The target, an RNA polymerase sigma subunit from Bacillales, has the sequence: MAGRPFTRGGFIIGVPKLSEPKQVRLLLSDIHALQARANSGDYTAVDVLVDLGAAIKQANLTRRQREALHYVYVRDMTQSAAAAEMGSRQQRVADYVAGAEQKIADVYYYWAGHKEGYDV

The starting design, a 67-residue minibinder, has the sequence: MSALEKLIEEWAREGDPFERYLAKAARELVKRGKYGAAEDRLAALFYLFSEDPEESFREELRAAANQ

Predicted starting complex, target first:
């Protein structure tokens, strides 16, 4: 696969409204595809991943929220399977995931200045 | 050379393309004396993909320091 020369643009054409948690969910569900694109020299994917990593760090997720995201999106587990790993119930995992997605969306909302740039 | 600087150079030399990008960005921040920002750039990988990002990053720094 041929690499393409990229300049640092810092912005992604067609960026979803990441201040909405459902858009954060969709982005997280694509994390492995984004990583593969980044490793193929797609700097658009690189920029998206850099921002997402920073957003997750700034979201200050609880340990349970972080575990739930990791099992569901990185290890591609169902919420029921993640619950078994965490010693919890599926509905609790769903709550952890939703809470984490909201916290991440709030970071993107803060970055947008909630007056500009993103549809809030 | 600090552990952070050793890790930066390791990733710039031996990393996959995403790791190399993060390392090159971190290197420029270190040149400007912005060590915290450089650390955050490398740490992004762990916040994306690690179950325990802070522990995983510390382990990488510790390993780099011992080389």
């Amino acid at each position: 696969m041929a690499g393409r020369p990229f300049t640092r643009g810092g912005f992604i054409i067609g960026v979803p409204k990441l201040s909405e948690p459902k858009q954060v969910r969709l982005l997280l569900s694509d994390i492995h595809a984004l990583q593969a694109r980044a490793n193929s020299g797609d700097y658009t994917a690189v920029d998206v991943l850099v921002d997402l990593g920073a957003a997750i760090k700034q979201a200050n997720l609880t340990r349970r929220q972080r575990e739930a995201l990791h099992y569901v999106y990185v290890r591609d587990m169902t919420q029921s399977a993640a619950a078994a790993e965490m010693g919890s119930r599926q509905q609790r995992v769903a709550d952890y995931v939703a809470g984490a997605e909201q916290k991440i969306a709030d970071v993107y909302y803060y970055w947008a200045g909630h007056k500009e740039g993103y549809d809030v | 050379m600090s552990a952070l600087e050793k890790l930066i150079e390791e990733w710039a030399r031996e990393g996959d393309p995403f790791e190399r990008y993060l390392a090159k960005a971190a290197r420029e921040l270190v040149k400007r004396g912005k060590y915290g920002a450089a650390e955050d750039r490398l740490a992004a990988l762990f916040y994306l993909f690690s179950e325990d990002p802070e522990e995983s990053f510390r382990e990488e720094l510790r390993a780099a320091a011992n080389q």

The site lies on the target's helices. It combines nonpolar residues (I31, A38, V46, L49, V50, L52, I56, V74), G53 and the aromatic Y43 and Y71 with polar Q35, N39 and H70 and charged D47, K57, R66 and E67. The binder meets it with helices 2, 3 and 4 and nearby loops.

All structures and binding outcomes here are computed, not measured. Each step edits one binder residue in the baseline, the best design so far.

How does the A44->S variant, edited in helix 3, bind compared with the baseline? It is predicted to bind more weakly. A44 only grazes the target's G53, while serine sits against it. The added hydroxyl finds no hydrogen bond across the interface, so the closer contact may bring little benefit.

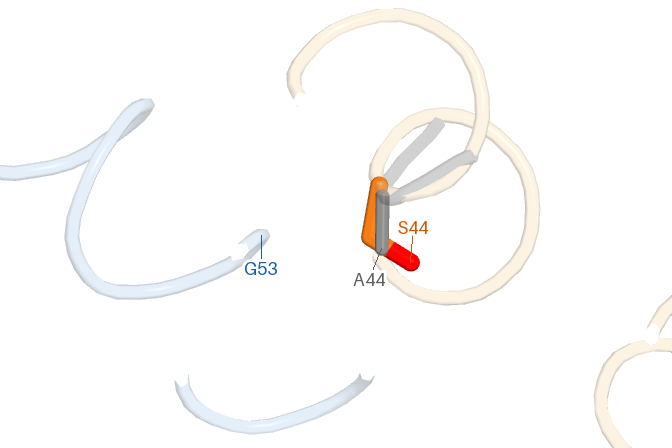
A44->S near the target's G53, with the old side chain gray, the new one orange and target residues blue. The close-ups each come from a single predicted structure, whose polar contacts are dashed; the description keeps to bonds found in a majority of the models.

Is it true that L22->F, in helix 2, leaves binding unaffected? No, predicted binding drops sharply. L22 just brushes the target's V50, yet with phenylalanine the binder cannot be placed reliably. So light a contact hardly explains this; the ring may disturb the binder's own packing.

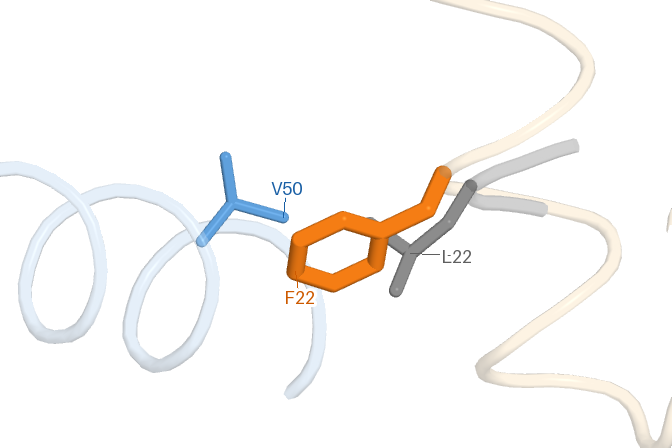
L22->F near the target's V50.

Suppose the budget covers only variants that improve binding. Does F49->L, in helix 3, qualify? It doesn't; computed binding falls steeply. F49 rests against the target's I31 and Q35, and the leucine variant has no dependable placement. Leucine is also nonpolar, so the ring's size or flat shape probably matters.

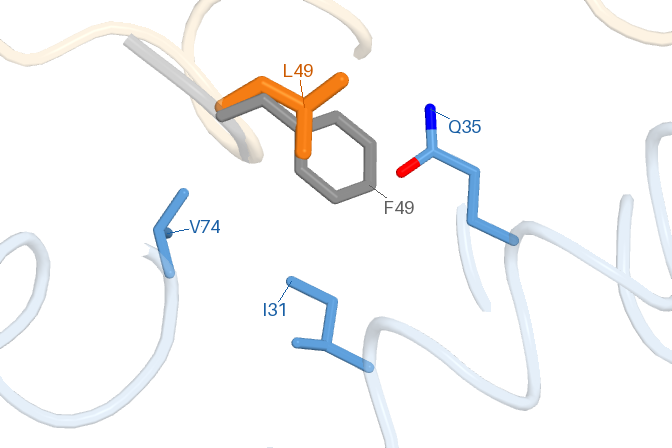
F49->L with the target's I31, Q35 and V74.

Is binding enhanced by P17->Y, in helix 2? No, it is predicted to diminish. Proline touches the target's N39. Tyrosine keeps that contact, reaches the target's G41, Y43 and V46, and hydrogen-bonds to Y43. These gains don't explain the decline; perhaps proline's rigidity helps start the helix.

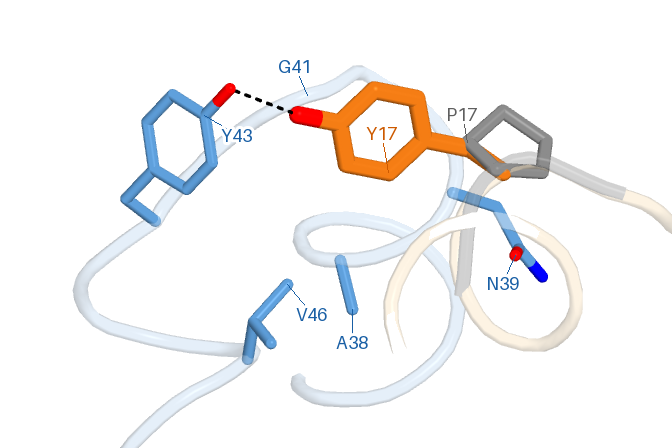
P17->Y with the target's A38, N39, G41, Y43 and V46.

Does Y47->R, in helix 3, lose or gain affinity? It loses a great deal of predicted affinity. Y47 lies against the target's I56 and K57 and makes a backbone hydrogen bond with its R66. With arginine, the binding arrangement becomes uncertain. A positive charge plausibly suits those basic neighbors poorly, and the ring covering I56 is gone.

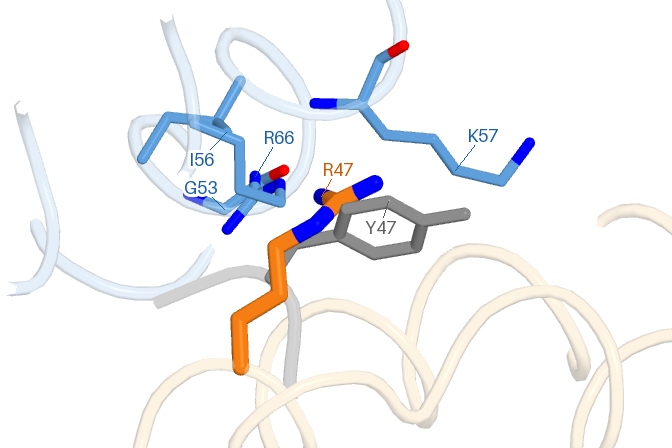
Y47->R, overlaid on the earlier design's pose, with the target's G53, I56, K57 and R66.

How does E51->K, in the loop after helix 3, compare with the baseline? It is predicted to bind more tightly. Glutamate contacts the target's H70 and Y71 but sits close to the like charge of its E67. Lysine lies along all three and keeps the hydrogen bond to Y71, while the binder's R41 gains contact with the target's V50. Relief of charge repulsion is the likely reason. K51 joins the baseline.

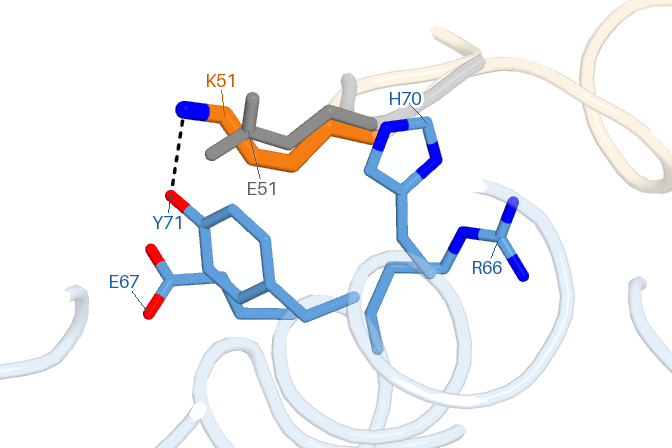
E51->K with the target's R66, E67, H70 and Y71.

Would Y21->R, in helix 2, leave binding unchanged? No, modeled binding drops greatly. Like tyrosine, arginine touches the target's Y43 and V46. It also forms a salt bridge with the target's D47, and the binder's A44 settles against the target's G53. An exposed salt bridge apparently cannot replace a ring on this nonpolar patch.

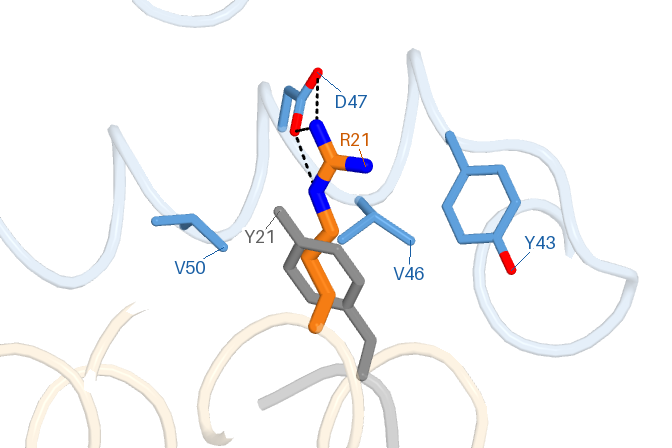
Y21->R with the target's Y43, V46, D47 and V50.

Does A44->S qualify as an improvement now that K51 is present? It doesn't; predicted binding is about flat. Serine again moves closer to the target's G53, while the binder's Y47 loses its contact there. The changes may offset each other, and A44 stays.

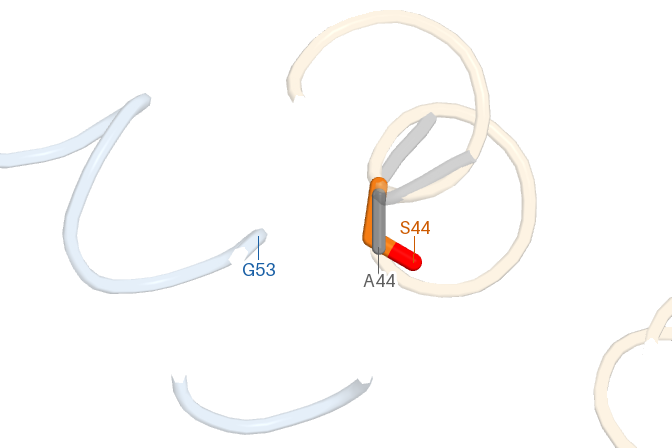
A44->S beside the target's G53.

Does D40->T, in helix 3, enhance binding? No, binding is expected to weaken. Aspartate rests against the target's K57 and forms a salt bridge with it. Neutral threonine only skims the target's A54 and K57, so the lost charge pair is the probable cost.

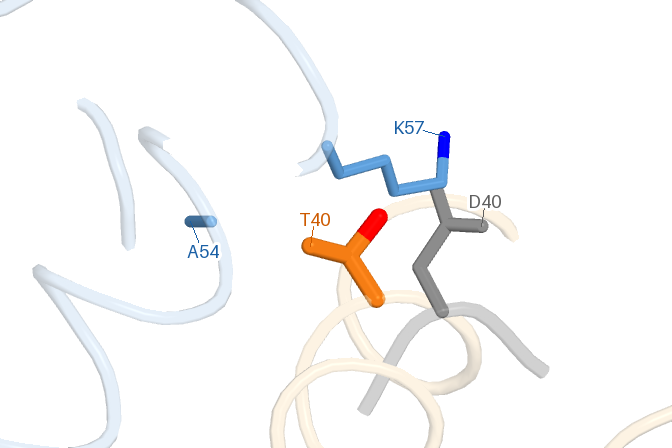
D40->T with the target's A54 and K57.

Is affinity lost or gained with L22->A? Much is lost in the prediction. Alanine keeps no steady contact with the target. The binder's Y21 gains contacts with the target's D47 and V50, but F18 loses its backbone hydrogen bond to the target's N39, and R41 and Y47 part from the target's V50 and G53. Since both larger and smaller replacements fare badly, leucine may hold the binder's helices in position.

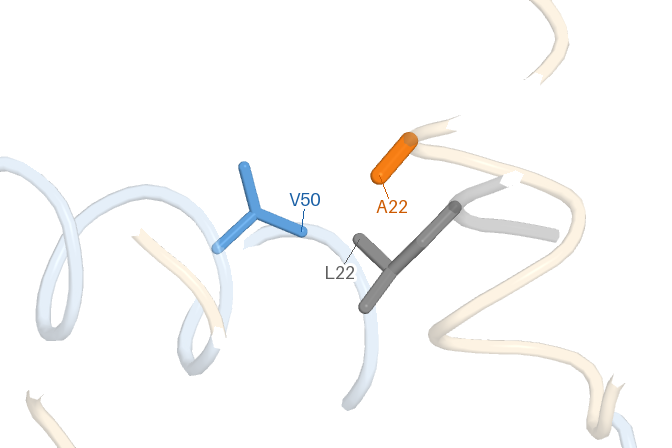
L22->A near the target's V50.

How does the F49->V variant bind relative to the baseline? It is predicted to bind far more weakly. Here F49 touches the target's I31 and Q35 and makes a backbone hydrogen bond with its H70. The valine variant yields no trustworthy complex. Short, branched valine probably cannot fill the ring's space, and it favors helices less.

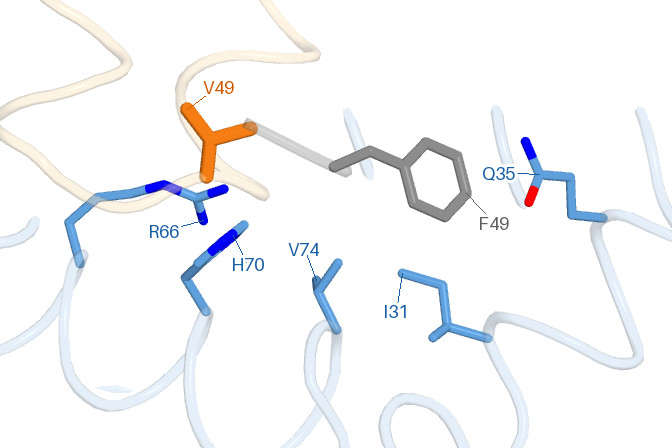
F49->V, overlaid on the earlier design's pose, with the target's I31, Q35, R66, H70 and V74.

Is it true that L48->F, in helix 3, makes no difference to binding? No, computed binding falls heavily. L48 nestles among the target's I31, L49, L52 and G53, and with phenylalanine the binder's position is unresolved. This nonpolar hollow seems too snug for a rigid ring.

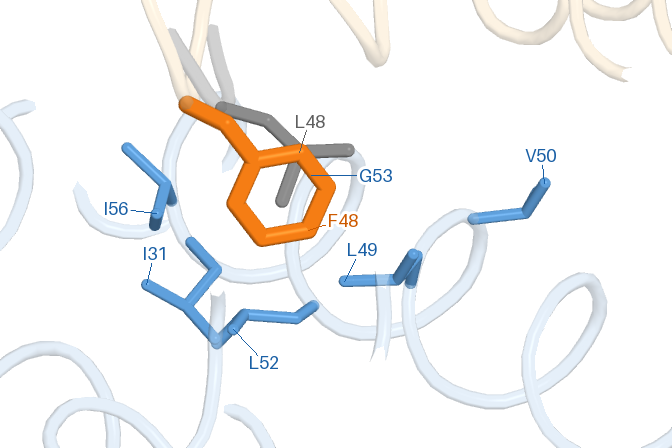
L48->F with the target's I31, L49, V50, L52, G53 and I56.

Would F49->N earn a place in a budget reserved for improvements? It wouldn't; predicted binding goes far down. Asparagine hydrogen-bonds to the target's Q35 and keeps the backbone bond to its H70, but gives up the ring's packing against I31 and Q35. Together with leucine and valine, this suggests a need for a broad nonpolar surface.

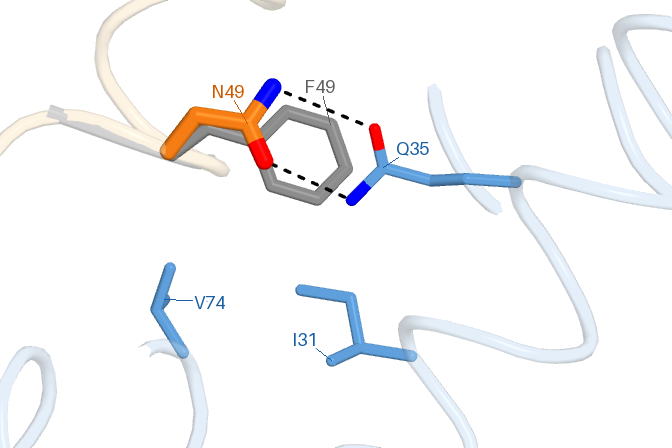
F49->N with the target's I31, Q35 and V74.

Is binding enhanced by S50->G, in the loop after helix 3? No, it is greatly diminished in the model. Serine lightly touches the target's R66 and H70, glycine only H70, and the binder shifts. Its L48 trades the target's L49 for I56, and R41 and Y47 lose the target's V50 and G53. Its D16 gains a hydrogen bond to the target's N39, and A43 meets the target's G53. Glycine's flexibility may loosen the backbone that positions L48 and F49.

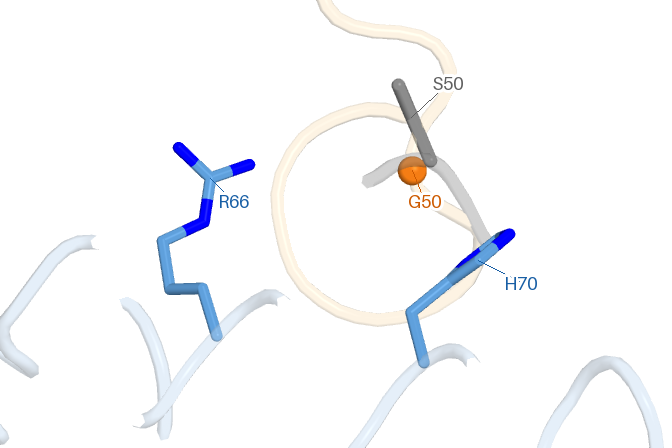
S50->G with the target's R66 and H70.

Does S50->A lose or gain affinity against the baseline? It gains predicted affinity. Like glycine, alanine retains only a faint contact with the target's H70, and the binder's R41 leaves the target's V50. The contacts don't account for the gain. Alanine may restrain the backbone as glycine cannot, while shedding a hydroxyl that contributes little. A50 joins K51 in the baseline.

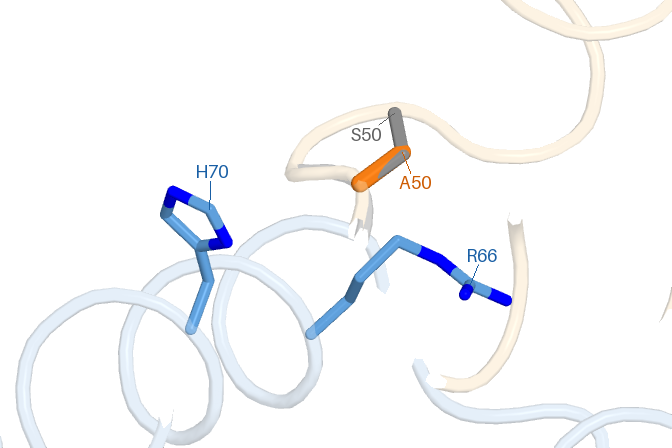
S50->A with the target's R66 and H70.

How does P53->H, in helix 4, compare with the baseline? It is expected to bind much more weakly. Proline sits against the target's R66, whereas the histidine variant cannot be positioned with confidence. The larger side chain may crowd R66, or the helix may need proline's stiffness at its start.

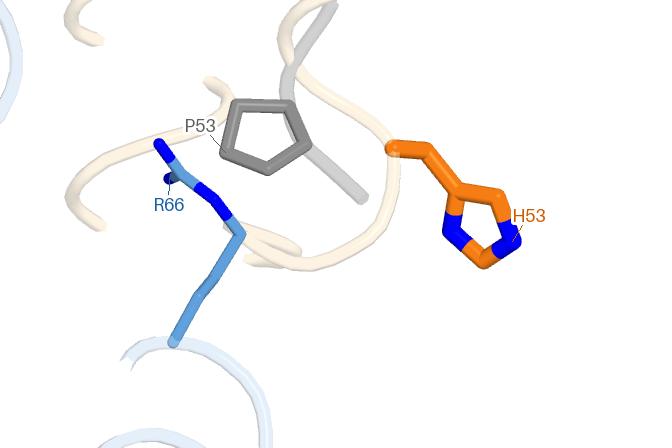
P53->H, overlaid on the earlier design's pose, with the target's R66.

With A50 in place, does Y21->R leave binding unaffected? No, predicted binding again drops sharply. Arginine now gives up tyrosine's contact with the target's V46, lies against its G41 and Y43, and hydrogen-bonds to Y43 and the backbone of its A38. The binder's R41 regains the target's V50, but K51 loses a backbone hydrogen bond with the target's H70. Neither arginine arrangement seems to make up for the ring.

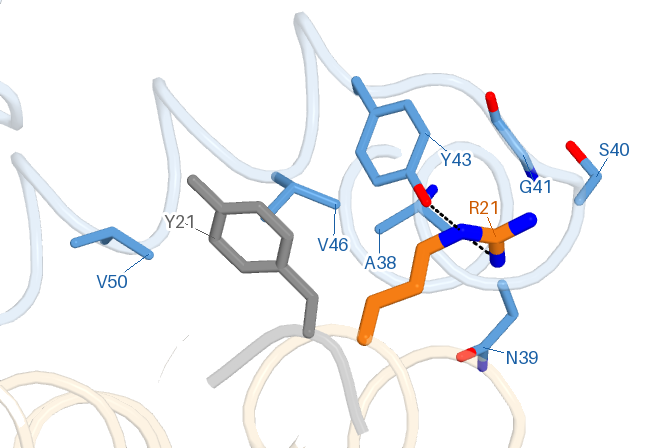
Y21->R with the target's A38, N39, S40, G41, Y43, V46 and V50.

Does D40->T qualify as an improvement on this baseline? It doesn't; computed binding goes down. Aspartate's salt bridge with the target's K57 again gives way to a glancing contact, which supports a role for the negative charge.

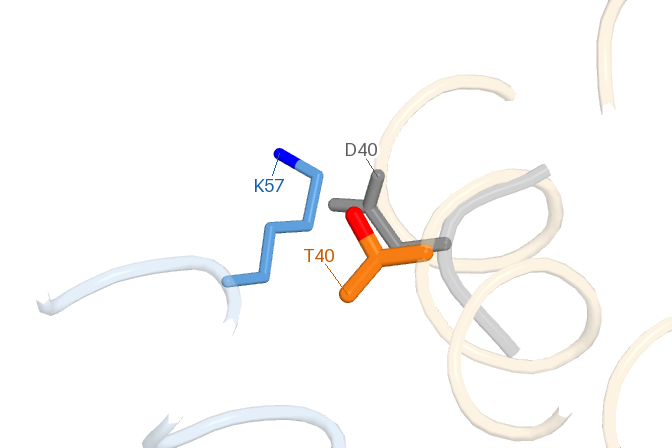
D40->T with the target's K57.

The best design carries E51->K and S50->A. It is predicted to bind far better than the start, with a confidently modeled interface, and its sequence is: MSALEKLIEEWAREGDPFERYLAKAARELVKRGKYGAAEDRLAALFYLFAKDPEESFREELRAAANQ

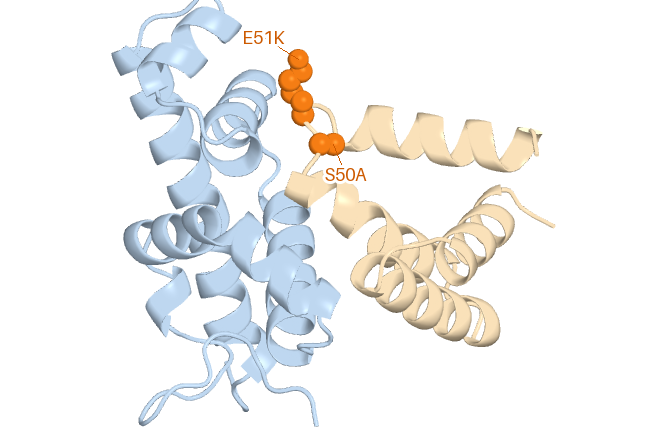
The final complex, with the target pale blue, the binder pale orange and side chains that differ from the start as orange spheres.

Against this target, the predictions favor a closely fitted nonpolar center: binder L48 in the hollow by the target's I31, L49 and L52, F49 against its I31 and Q35, and Y47 across its I56 and K57. A second aromatic patch puts binder Y21 on the target's Y43 and V46, with F18, never varied here, against its A38, V46 and L49. At the edges, the predictions favor complementary charges, with binder D40 facing the target's K57 and K51 beside its E67. They also favor keeping L22, A44, P17 and P53, and using alanine at 50, probably in part to hold the binder's shape.

They argue against replacing the rings at 21, 47 or 49 with charged or smaller side chains, enlarging L48, resizing L22, placing glycine at 50 or setting an acid beside the target's E67. An added hydrogen bond or salt bridge does not rescue predicted binding in the steps where it comes at the cost of a well-placed ring.